# Residue replacements in an antibody Fv directed at a DUF1737 domain-containing protein

Target, a DUF1737 domain-containing protein: MYTTPDDRPIYRLLTGKDDRAFCERVSEALVQGWRLYGSPAMTFDANEGCVKVAQAVVWHEADVLKG

Starting Fv, numbered sequentially along each chain: VH: EVQLVQSGAEVKKPGESLKISCKGSGYTFTRYTIGWVRQMPGKGLEWMGMIAVYSSYTYYSEKFKVQVTISADKSISTAYLQWSSLKASDTAMYYCARFTFINGGTASYWGQGTLVTVSS VL: DIVMTQTPLSLSVTPGQPASISCRSSQSLVDGNGDNLLHWYLQKPGQSPQLLIYEGSRRASGVPDRFSGSGSGTDFTLKISRVEAEDVGVYYCMQGKEIPLTFGQGTKVEIK

Backbone model:
Amino acid sequence: MYTTPDDRPIYRLLTGKDDRAFCERVSEALVQGWRLYGSPAMTFDANEGCVKVAQAVVWHEADVLKG
Amino acid sequence: EVQLVQSGAEVKKPGESLKISCKGSGYTFTRYTIGWVRQMPGKGLEWMGMIAVYSSYTYYSEKFKVQVTISADKSISTAYLQWSSLKASDTAMYYCARFTFINGGTASYWGQGTLVTVSS
Amino acid sequence: DIVMTQTPLSLSVTPGQPASISCRSSQSLVDGNGDNLLHWYLQKPGQSPQLLIYEGSRRASGVPDRFSGSGSGTDFTLKISRVEAEDVGVYYCMQGKEIPLTFGQGTKVEIK
């Protein structure tokens, strides 16, 4: 059984604009026990006139595997 | 248990400096974000800014970015909110809270608040 | 900035009766996962705020079943199925989608 903080699904797609705030959000996920899944994706959002980015993260039971 | 313990109430005069603190315990301090929220007497909550402790990167609301400095000392698990020159309009309750953005920018843990009174 | 608007700003409720608080955002709060980045807090008299509901409808740990959140996009509702004396205080919605994070004005709930 996979257990995540706050009983969340083990997969999340982090999305945002191509900016520093997005990079910091991904970094937060990493330091809190999530790991990257796949390469980042980018697309131009013509409606907003900016680049949008996505990075999948998955909850890894690293603490369980370590101990 | 996760706890955020803030420094005690302050009575100050306009023009004085002040640094208030928020000490985290019961978790790995460097893995989370600490934010500051102001509540003026009889008013609602205002997000002032935050520090991503793991990177030391700070975010500020435009309203507060030139008025306060947010910082942290990782070695003692403490975040700070600092004024170089207080104004009477800075009289308020100040809360720290632990934010996490993997959960959509939620603040599950809050300090007890620090009342700052600035009177001429 | 995303503006959060709560209605009503004040609510007087007979004990045991339901209460409903509305929160509207100036922009959609849906993220790429389809989650609503809208959270509800209660500040009881003389206390710090406490998280009640996160992501629109998820109850925080220890929050009684009588509290529920619903809504999506820009329109959200917090409901208390039976108001008790301990539910008195000011309820705030907050969006977590973009910086700066912003709160609604608050809804004061009291027993009449």
């Amino acid at each position: 059984m996979y257990t995540t903080p706050d009983d969340r699904p083990i997969y999340r797609l982090l999305t945002g604009k191509d900016d520093r705030a997005f990079c910091e959000r991904v970094s937060e996920a990493l330091v809190q026990g999530w790991r990257l899944y796949g390469s980042p994706a980018m697309t131009f959002d013509a409606n907003e006139g900016c680049v949008k980015v996505a990075q999948a993260v998955v909850w890894h039971e690293a603490d369980v595997l370590k101990g | 248990e996760v706890q955020l313990v803030q420094s005690g109430a302050e009575v100050k005069k306009p023009g004085e400096s002040l640094k208030i603190s928020c000490k985290g315990s019961g978790y790995t301090f460097t893995r989370y974000t600490i934010g500051w929220v102001r509540q003026m007497p009889g008013k609602g909550l205002e997000w002032m800014g935050m520090i991503a402790v793991y990177s030391s990167y700070t975010y500020y609301s435009e309203k507060f970015k030139v008025q306060v400095t947010i910082s942290a000392d990782k070695s003692i698990s403490t975040a700070y909110l600092q004024w170089s020159s207080l104004k009477a309009s800075d009289t308020a309750m100040y809360y720290c809270a632990r934010f996490t953005f993997i959960n959509g920018g939620t603040a599950s843990y809050w300090g007890q608040g620090t009342l700052v009174t600035v009177s001429s | 900035d995303i503006v959060m608007t709560q209605t009503p700003l004040s609510l007087s409720v007979t004990p045991g009766q339901p209460a409903s608080i509305s929160c509207r955002s100036s922009q959609s709060l849906v993220d790429g996962n389809g989650d609503n980045l809208l959270h509800w807090y209660l500040q009881k008299p003389g206390q710090s705020p406490q998280l009640l509901i996160y992501e629109g409808s998820r109850r925080a740990s220890g929050v009684p079943d009588r509290f529920s959140g619903s809504g999506s996009g820009t329109d959200f509702t917090l409901k208390i199925s039976r108001v008790e004396a301990e539910d008195v205080g000011v309820y705030y919605c907050m969006q977590g989608k973009e910086i700066p994070l912003t709160f609604g004005q608050g809804t004061k709930v009291e027993i009449k």

All complexes were modelled, and the binding outcomes were predicted from them rather than measured.

## VH p.Arg31Asn / VL p.Glu55Gln

VH Arg31, in CDR-H1, lay against target Val31 and hydrogen-bonded through its backbone to target Gln32. VL Glu55, in CDR-L2, formed salt bridges with target Arg8 and Arg12. For the double replacement, the prediction was reduced binding, and the starting Fv remained the current lead. The mutant could not be placed reliably on the target. Removing a charge that paired with the arginines was a plausible cause, although neither replacement was tested alone.

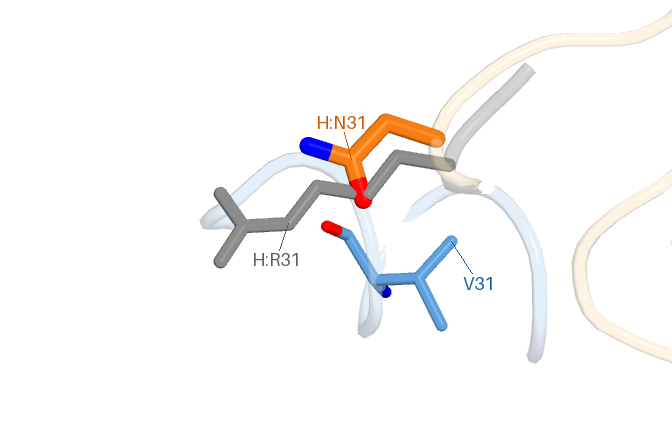
VH p.Arg31Asn overlaid on the earlier pose near target Val31, with the old side chain gray, the new one orange and the target residue blue. Dashes in these pictures mark polar contacts in a single prediction; some don't hold up in repeat predictions, and the text doesn't count them.

## VH p.Thr100Arg

VH Thr100, in CDR-H3, hydrogen-bonded to Glu28 on the target helix. The Fv bearing arginine here was predicted to bind about as well as the current lead, which was kept. VH Arg100 formed a salt bridge with target Asp6 instead, while target Arg8 lost its hydrogen bond to VH Asn103 and met VL Arg58. These gains and losses may have cancelled.

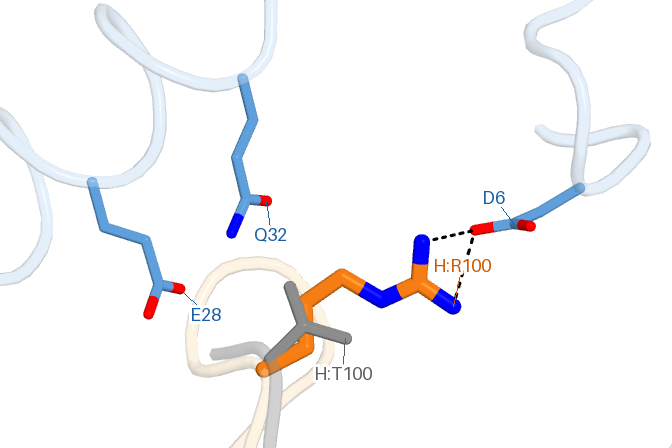
VH p.Thr100Arg with target Asp6, Glu28 and Gln32.

## VH p.Tyr32Asn / VL p.Gly32Thr

VH Tyr32, in CDR-H1, rested on target Gln32, and the backbone of VL Gly32, in CDR-L1, hydrogen-bonded to target Thr15. The pair appeared detrimental to predicted binding and was dropped. No dependable binding geometry emerged. Loss of the aromatic ring may have contributed, but its effect could not be separated from that of the branched threonine.

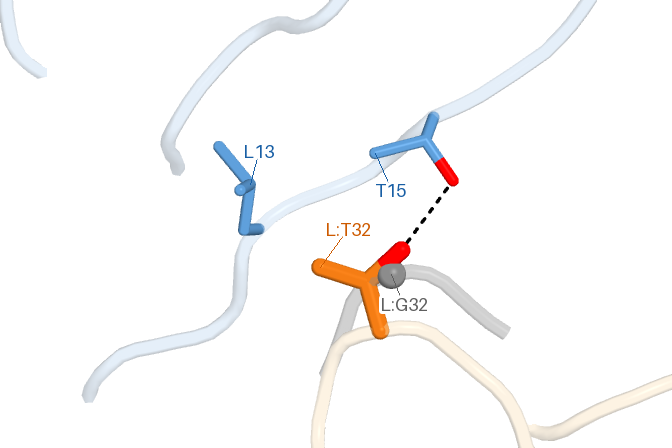
VL p.Gly32Thr with target Leu13 and Thr15.

## VH p.Tyr32Thr / VH p.Thr100Asn

Both original residues faced the target helix, VH Tyr32 touching target Gln32 and VH Thr100 hydrogen-bonding to target Glu28. Modelling indicated reduced binding, so the current lead stood. The mutant's placement was too uncertain to assign contacts. A small side chain had again displaced the VH Tyr32 ring, suggesting a shared cause without establishing one.

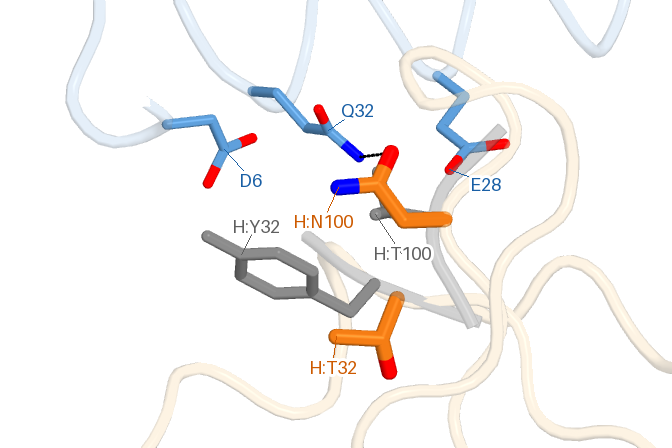
VH p.Tyr32Thr / VH p.Thr100Asn with target Asp6, Glu28 and Gln32.

## VH p.Tyr32Phe / VL p.Asp35Glu

This mutant removed the hydroxyl of VH Tyr32, beside target Gln32, and lengthened VL Asp35, a CDR-L1 salt-bridge partner of target Arg12. It was expected to bind about as well as the current lead and was not adopted. VH Phe32 preserved the packing, implying that the hydroxyl was dispensable. VL Glu35 made no persistent target contact, so the original salt bridge also seemed nonessential here.

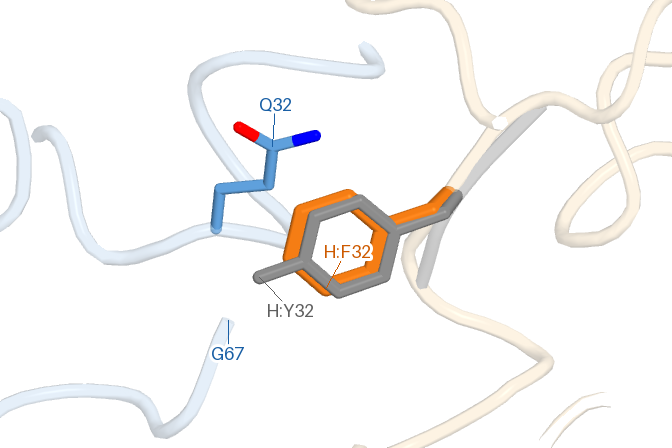
VH p.Tyr32Phe with target Gln32 and Gly67.

## VL p.Gly32Gln

VL Gly32 made a backbone hydrogen bond to Thr15 on a target strand. Its replacement by glutamine appeared inconsequential for predicted binding, and glycine was retained. VL Gln32 packed against target Thr15 in place of the hydrogen bond, and VH Ile102 lost its packing with target Arg12. The position seemed to have room for a flexible side chain but gained little from it.

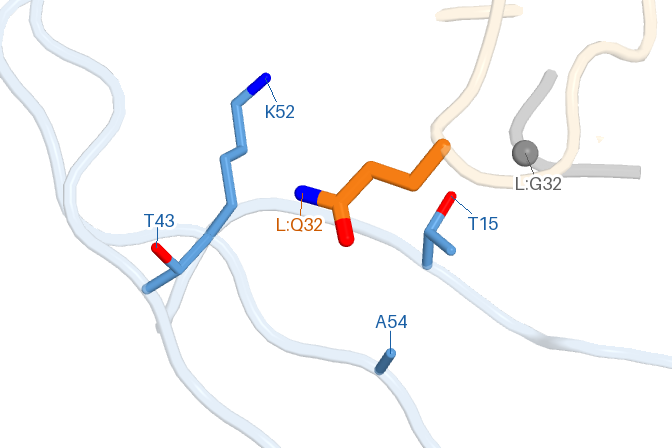
VL p.Gly32Gln with target Thr15, Thr43, Lys52 and Ala54.

## VL p.Asn33Met

VL Asn33, in CDR-L1, lay against target Arg12 and Leu13 and hydrogen-bonded to the latter's backbone. With methionine, the prediction was essentially unchanged binding, and the current lead was kept. VL Met33 gave up the hydrogen bond but extended its packing to target Tyr11. Broader nonpolar contact probably offset the polar loss.

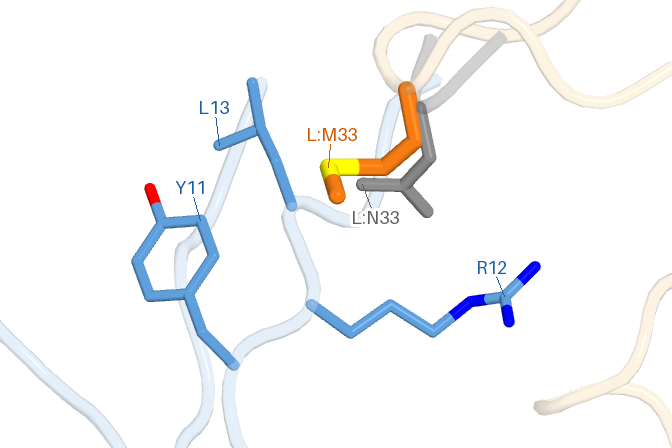
VL p.Asn33Met with target Tyr11, Arg12 and Leu13.

## VH p.Tyr32Val / VH p.Phe99Lys

VH Tyr32 contacted target Gln32, whereas VH Phe99, in CDR-H3, only grazed target Glu28. The Fv bearing both replacements was predicted to bind less well than the current lead and was set aside. Modelling gave no trustworthy pose. Every nonaromatic replacement of VH Tyr32 had accompanied a decline, though always beside another change. Here, a charge at the base of CDR-H3 might also have disturbed that loop.

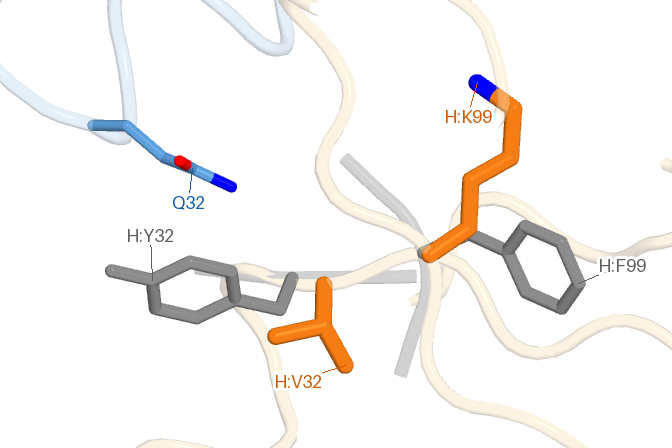
VH p.Tyr32Val / VH p.Phe99Lys with target Gln32.

## VL p.Asn33Arg

Arginine replaced VL Asn33, which touched target Arg12 and Leu13 and hydrogen-bonded to the strand backbone. The change appeared neutral for computed binding and was not carried forward. VL Arg33 retained only the packing with target Leu13. VL Asp31 exchanged its salt bridge to target Arg12 for a hydrogen bond to target Thr15, and VH Ile102 gained a backbone hydrogen bond to target Arg25. VH Asn103 lost its bond to target Arg8, and VL Lys97 approached the like-charged target Lys52. The rearrangements apparently balanced.

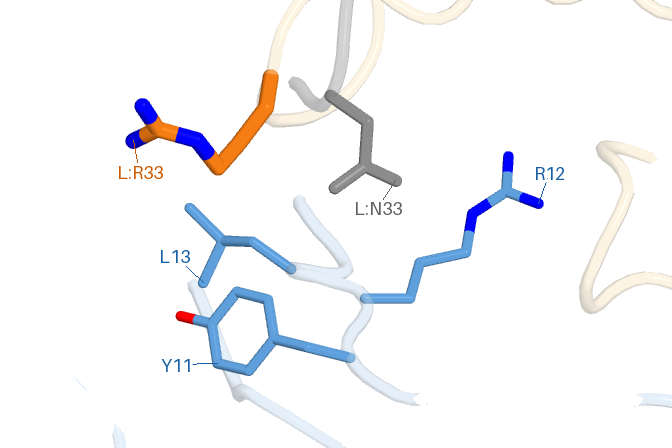
VL p.Asn33Arg with target Tyr11, Arg12 and Leu13.

## VH p.Ser55Gly

VH Ser55, in CDR-H2, hydrogen-bonded to target Glu24. Removing its side chain had no clear predicted effect on binding, and serine stayed. VH Gly55 had no stable target contact, while target Arg8 traded its bond to VH Asn103 for packing with VL Arg58. The serine hydrogen bond probably contributed little, as is common where water can substitute.

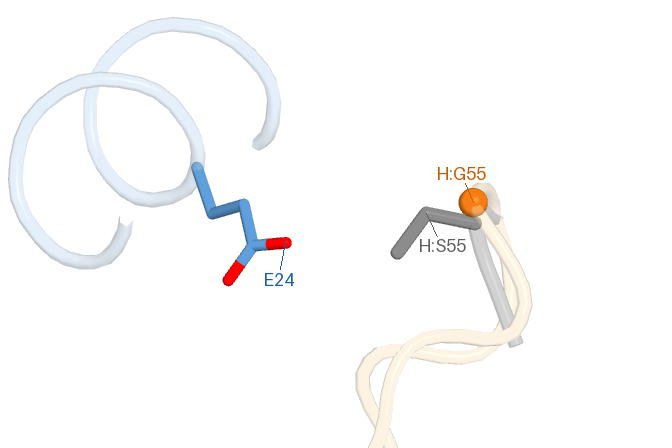
VH p.Ser55Gly with target Glu24.

## VH p.Tyr54Phe

VH Tyr54, in CDR-H2, hydrogen-bonded to the backbone of target Glu24 and covered target Ser27, Glu28 and Val31. The Fv bearing phenylalanine was computed to bind about as well as the current lead, which remained in place. VH Phe54 kept only the contact with target Val31, suggesting that the hydroxyl and the wider packing added little.

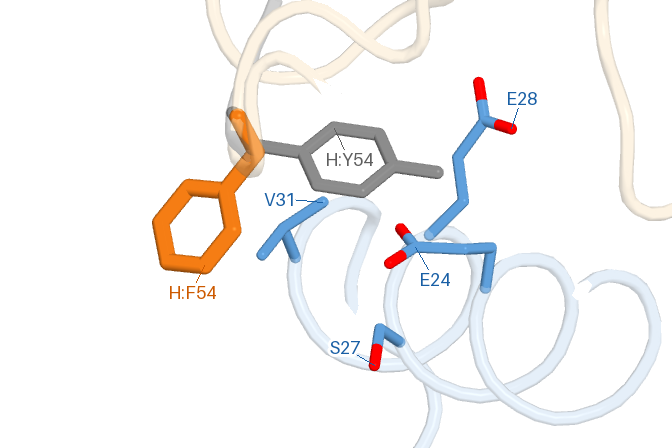
VH p.Tyr54Phe with target Glu24, Ser27, Glu28 and Val31.

## VH p.Thr100Asn / VH p.Ile102Phe

In CDR-H3, VH Thr100 hydrogen-bonded to target Glu28. VH Ile102 leaned on target Arg12 and Trp34, with backbone hydrogen bonds to target Arg12 and Glu28. The pair appeared beneficial to predicted binding, and this mutant became the current lead.

VH Asn100 hydrogen-bonded to target Gln32. VH Phe102 kept the backbone bond to target Glu28 and settled among target Leu14, Arg25, Glu28, Ala29, Trp34 and Val57. Hydrogen bonds also formed from the VH Thr33 backbone to target Glu28 and between VH Asn103 and target Arg12, which lost its salt bridge with VL Asp31. VH Phe101 reached target Ala21. The new ring plausibly filled a largely hydrophobic pocket between helix and strands, although the two replacements' contributions were not isolated.

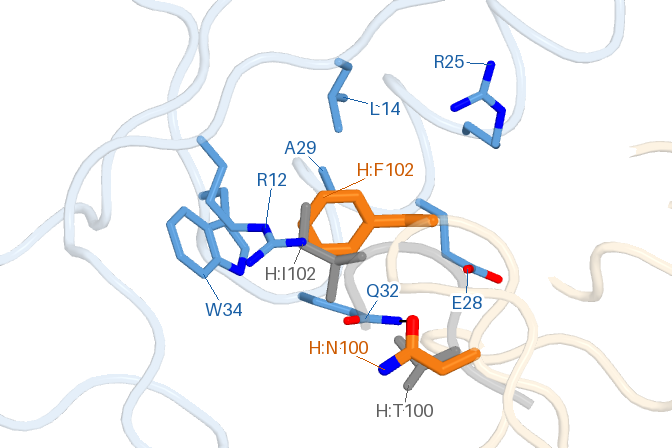
VH p.Thr100Asn / VH p.Ile102Phe with target Arg12, Leu14, Arg25, Glu28, Ala29, Gln32 and Trp34.

## VH p.Ser55Lys / VH p.Phe101Glu

VH Ser55 hydrogen-bonded to target Glu24. VH Phe101, in CDR-H3, lay across target Ala21 and Arg25, its backbone bonded to target Glu28. The prediction was greatly reduced binding, and both replacements were discarded. Without a credible pose, contacts could not explain the decline. One possibility was that VH Glu101 removed nonpolar surface while bringing negative charge near target Glu24 and Glu28, but the lysine could also have contributed.

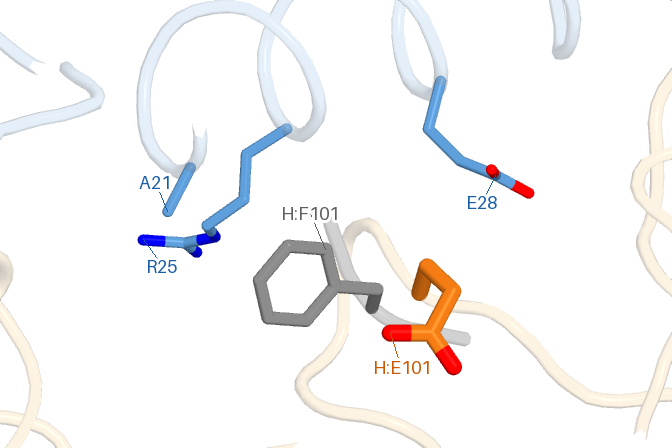
VH p.Phe101Glu with target Ala21, Arg25 and Glu28.

## VH p.Ala52Phe

VH Ala52, in CDR-H2, made only marginal contact with target Glu24. The Fv bearing phenylalanine was predicted to bind better than the current lead and succeeded it. VH Phe52 spread over target Glu24, Ser27, Glu28 and Val31, and VH Asn103 gained a hydrogen bond to target Asp6. The contacts of the VH Thr33 backbone with target Glu28 and of VH Phe101 with target Ala21 were lost. The ring probably occupied space along the helix that alanine had left empty.

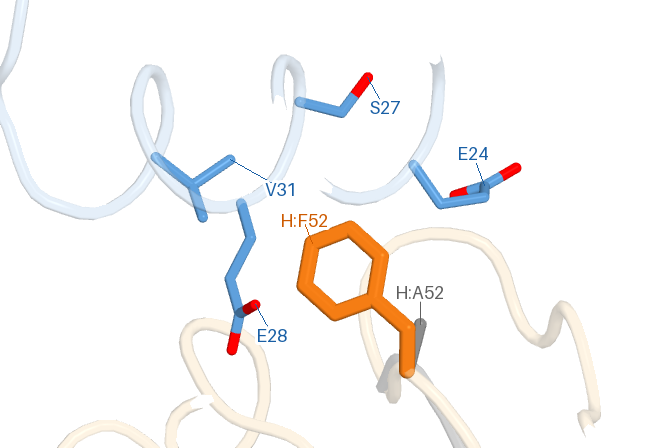
VH p.Ala52Phe with target Glu24, Ser27, Glu28 and Val31.

## VH p.Phe102Tyr

In the current lead, VH Phe102 contacted target Arg12, Leu14, Glu28, Ala29, Trp34 and Val57. Adding a hydroxyl appeared inconsequential for modelled binding, so phenylalanine was kept. VH Tyr102 hydrogen-bonded to target Trp34 and touched target Arg25 and Gln32, but left target Arg12, Leu14 and Val57. VH Phe52 lost much of its helix packing, while VH Tyr54 gained hydrogen bonds to target Glu24 and packing with target Ser27. New polar contacts may have compensated for lost hydrophobic ones.

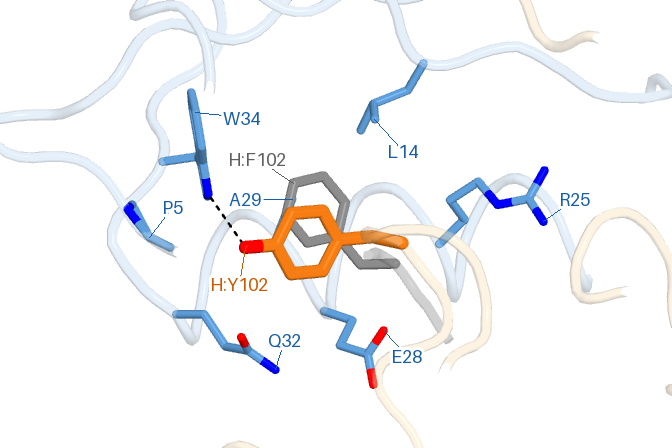
VH p.Phe102Tyr with target Pro5, Leu14, Arg25, Glu28, Ala29, Gln32 and Trp34.

## VH p.Phe101Met / VH p.Asn103Asp

VH Phe101 rested on target Arg25 and bonded through its backbone to target Glu28. VH Asn103, also in CDR-H3, hydrogen-bonded to target Asp6, Arg8 and Arg12. Modelling indicated enhanced binding, and the mutant became the current lead.

VH Met101 made backbone hydrogen bonds to target Arg25 and Glu28, and VH Asp103 formed salt bridges with target Arg8 and Arg12, despite lying near target Asp6. VH Thr33 regained its backbone bond to target Glu28. Packing was lost between VH Phe52 and target Ser27 and Val31, and between VH Tyr59 and target Glu24, while VL Glu98 approached target Glu48. Charge pairing with the arginines may have outweighed these losses and repulsions, although methionine could have shared in the gain.

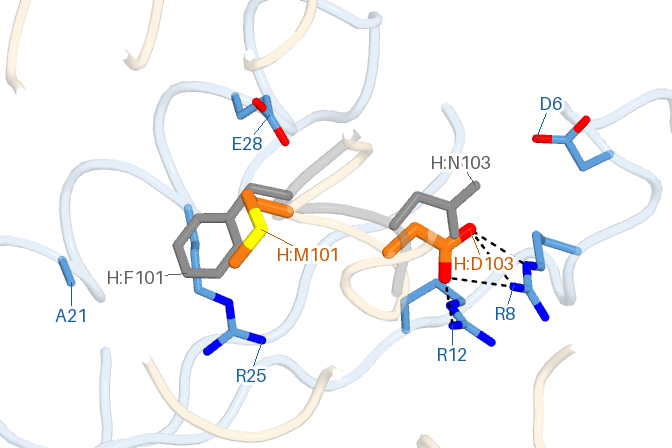
VH p.Phe101Met / VH p.Asn103Asp with target Asp6, Arg8, Arg12, Ala21, Arg25 and Glu28.

## Final design and target preferences

The best design carried VH p.Ala52Phe / p.Thr100Asn / p.Phe101Met / p.Ile102Phe / p.Asn103Asp, with VL unchanged. It was predicted to bind far better than the starting Fv, and its interface was modelled with moderate confidence.

Final Fv: VH: EVQLVQSGAEVKKPGESLKISCKGSGYTFTRYTIGWVRQMPGKGLEWMGMIFVYSSYTYYSEKFKVQVTISADKSISTAYLQWSSLKASDTAMYYCARFNMFDGGTASYWGQGTLVTVSS VL: DIVMTQTPLSLSVTPGQPASISCRSSQSLVDGNGDNLLHWYLQKPGQSPQLLIYEGSRRASGVPDRFSGSGSGTDFTLKISRVEAEDVGVYYCMQGKEIPLTFGQGTKVEIK

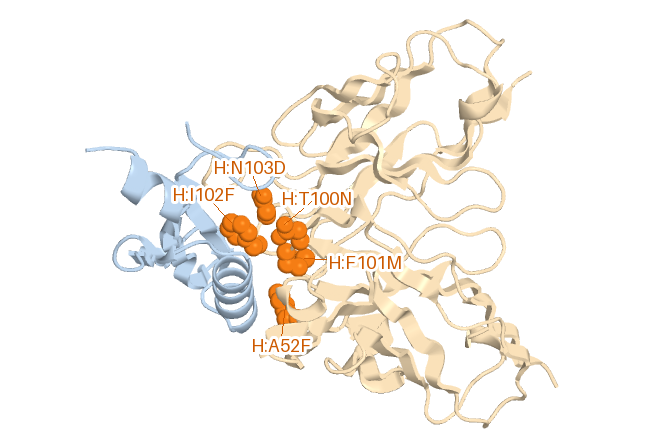
The final complex, with the target pale blue, the Fv pale orange and side chains differing from the start as orange spheres.

The predictions favored a CDR-H3 that joined hydrophobic packing to complementary charge. An aromatic ring at VH 102 suited the pocket around target Leu14, Ala29, Trp34 and Val57, and aspartate at VH 103 suited target Arg8 and Arg12. These were favored together with VH Asn100 and VH Met101, respectively, while the loop backbone held target Glu28. Phenylalanine at VH 52, against the target helix, gave the only gain attributable to one replacement.

The models also supported keeping a ring at VH 32 beside target Gln32 and an acid at VL 55 beside target Arg8. The single replacements at VH 54, VH 55, VL 32 and VL 33 were tolerated without benefit. On the evidence of double mutants alone, the changes to avoid were small nonaromatic residues at VH 32, loss of the VL 55 charge and, above all, glutamate at VH 101 combined with lysine at VH 55.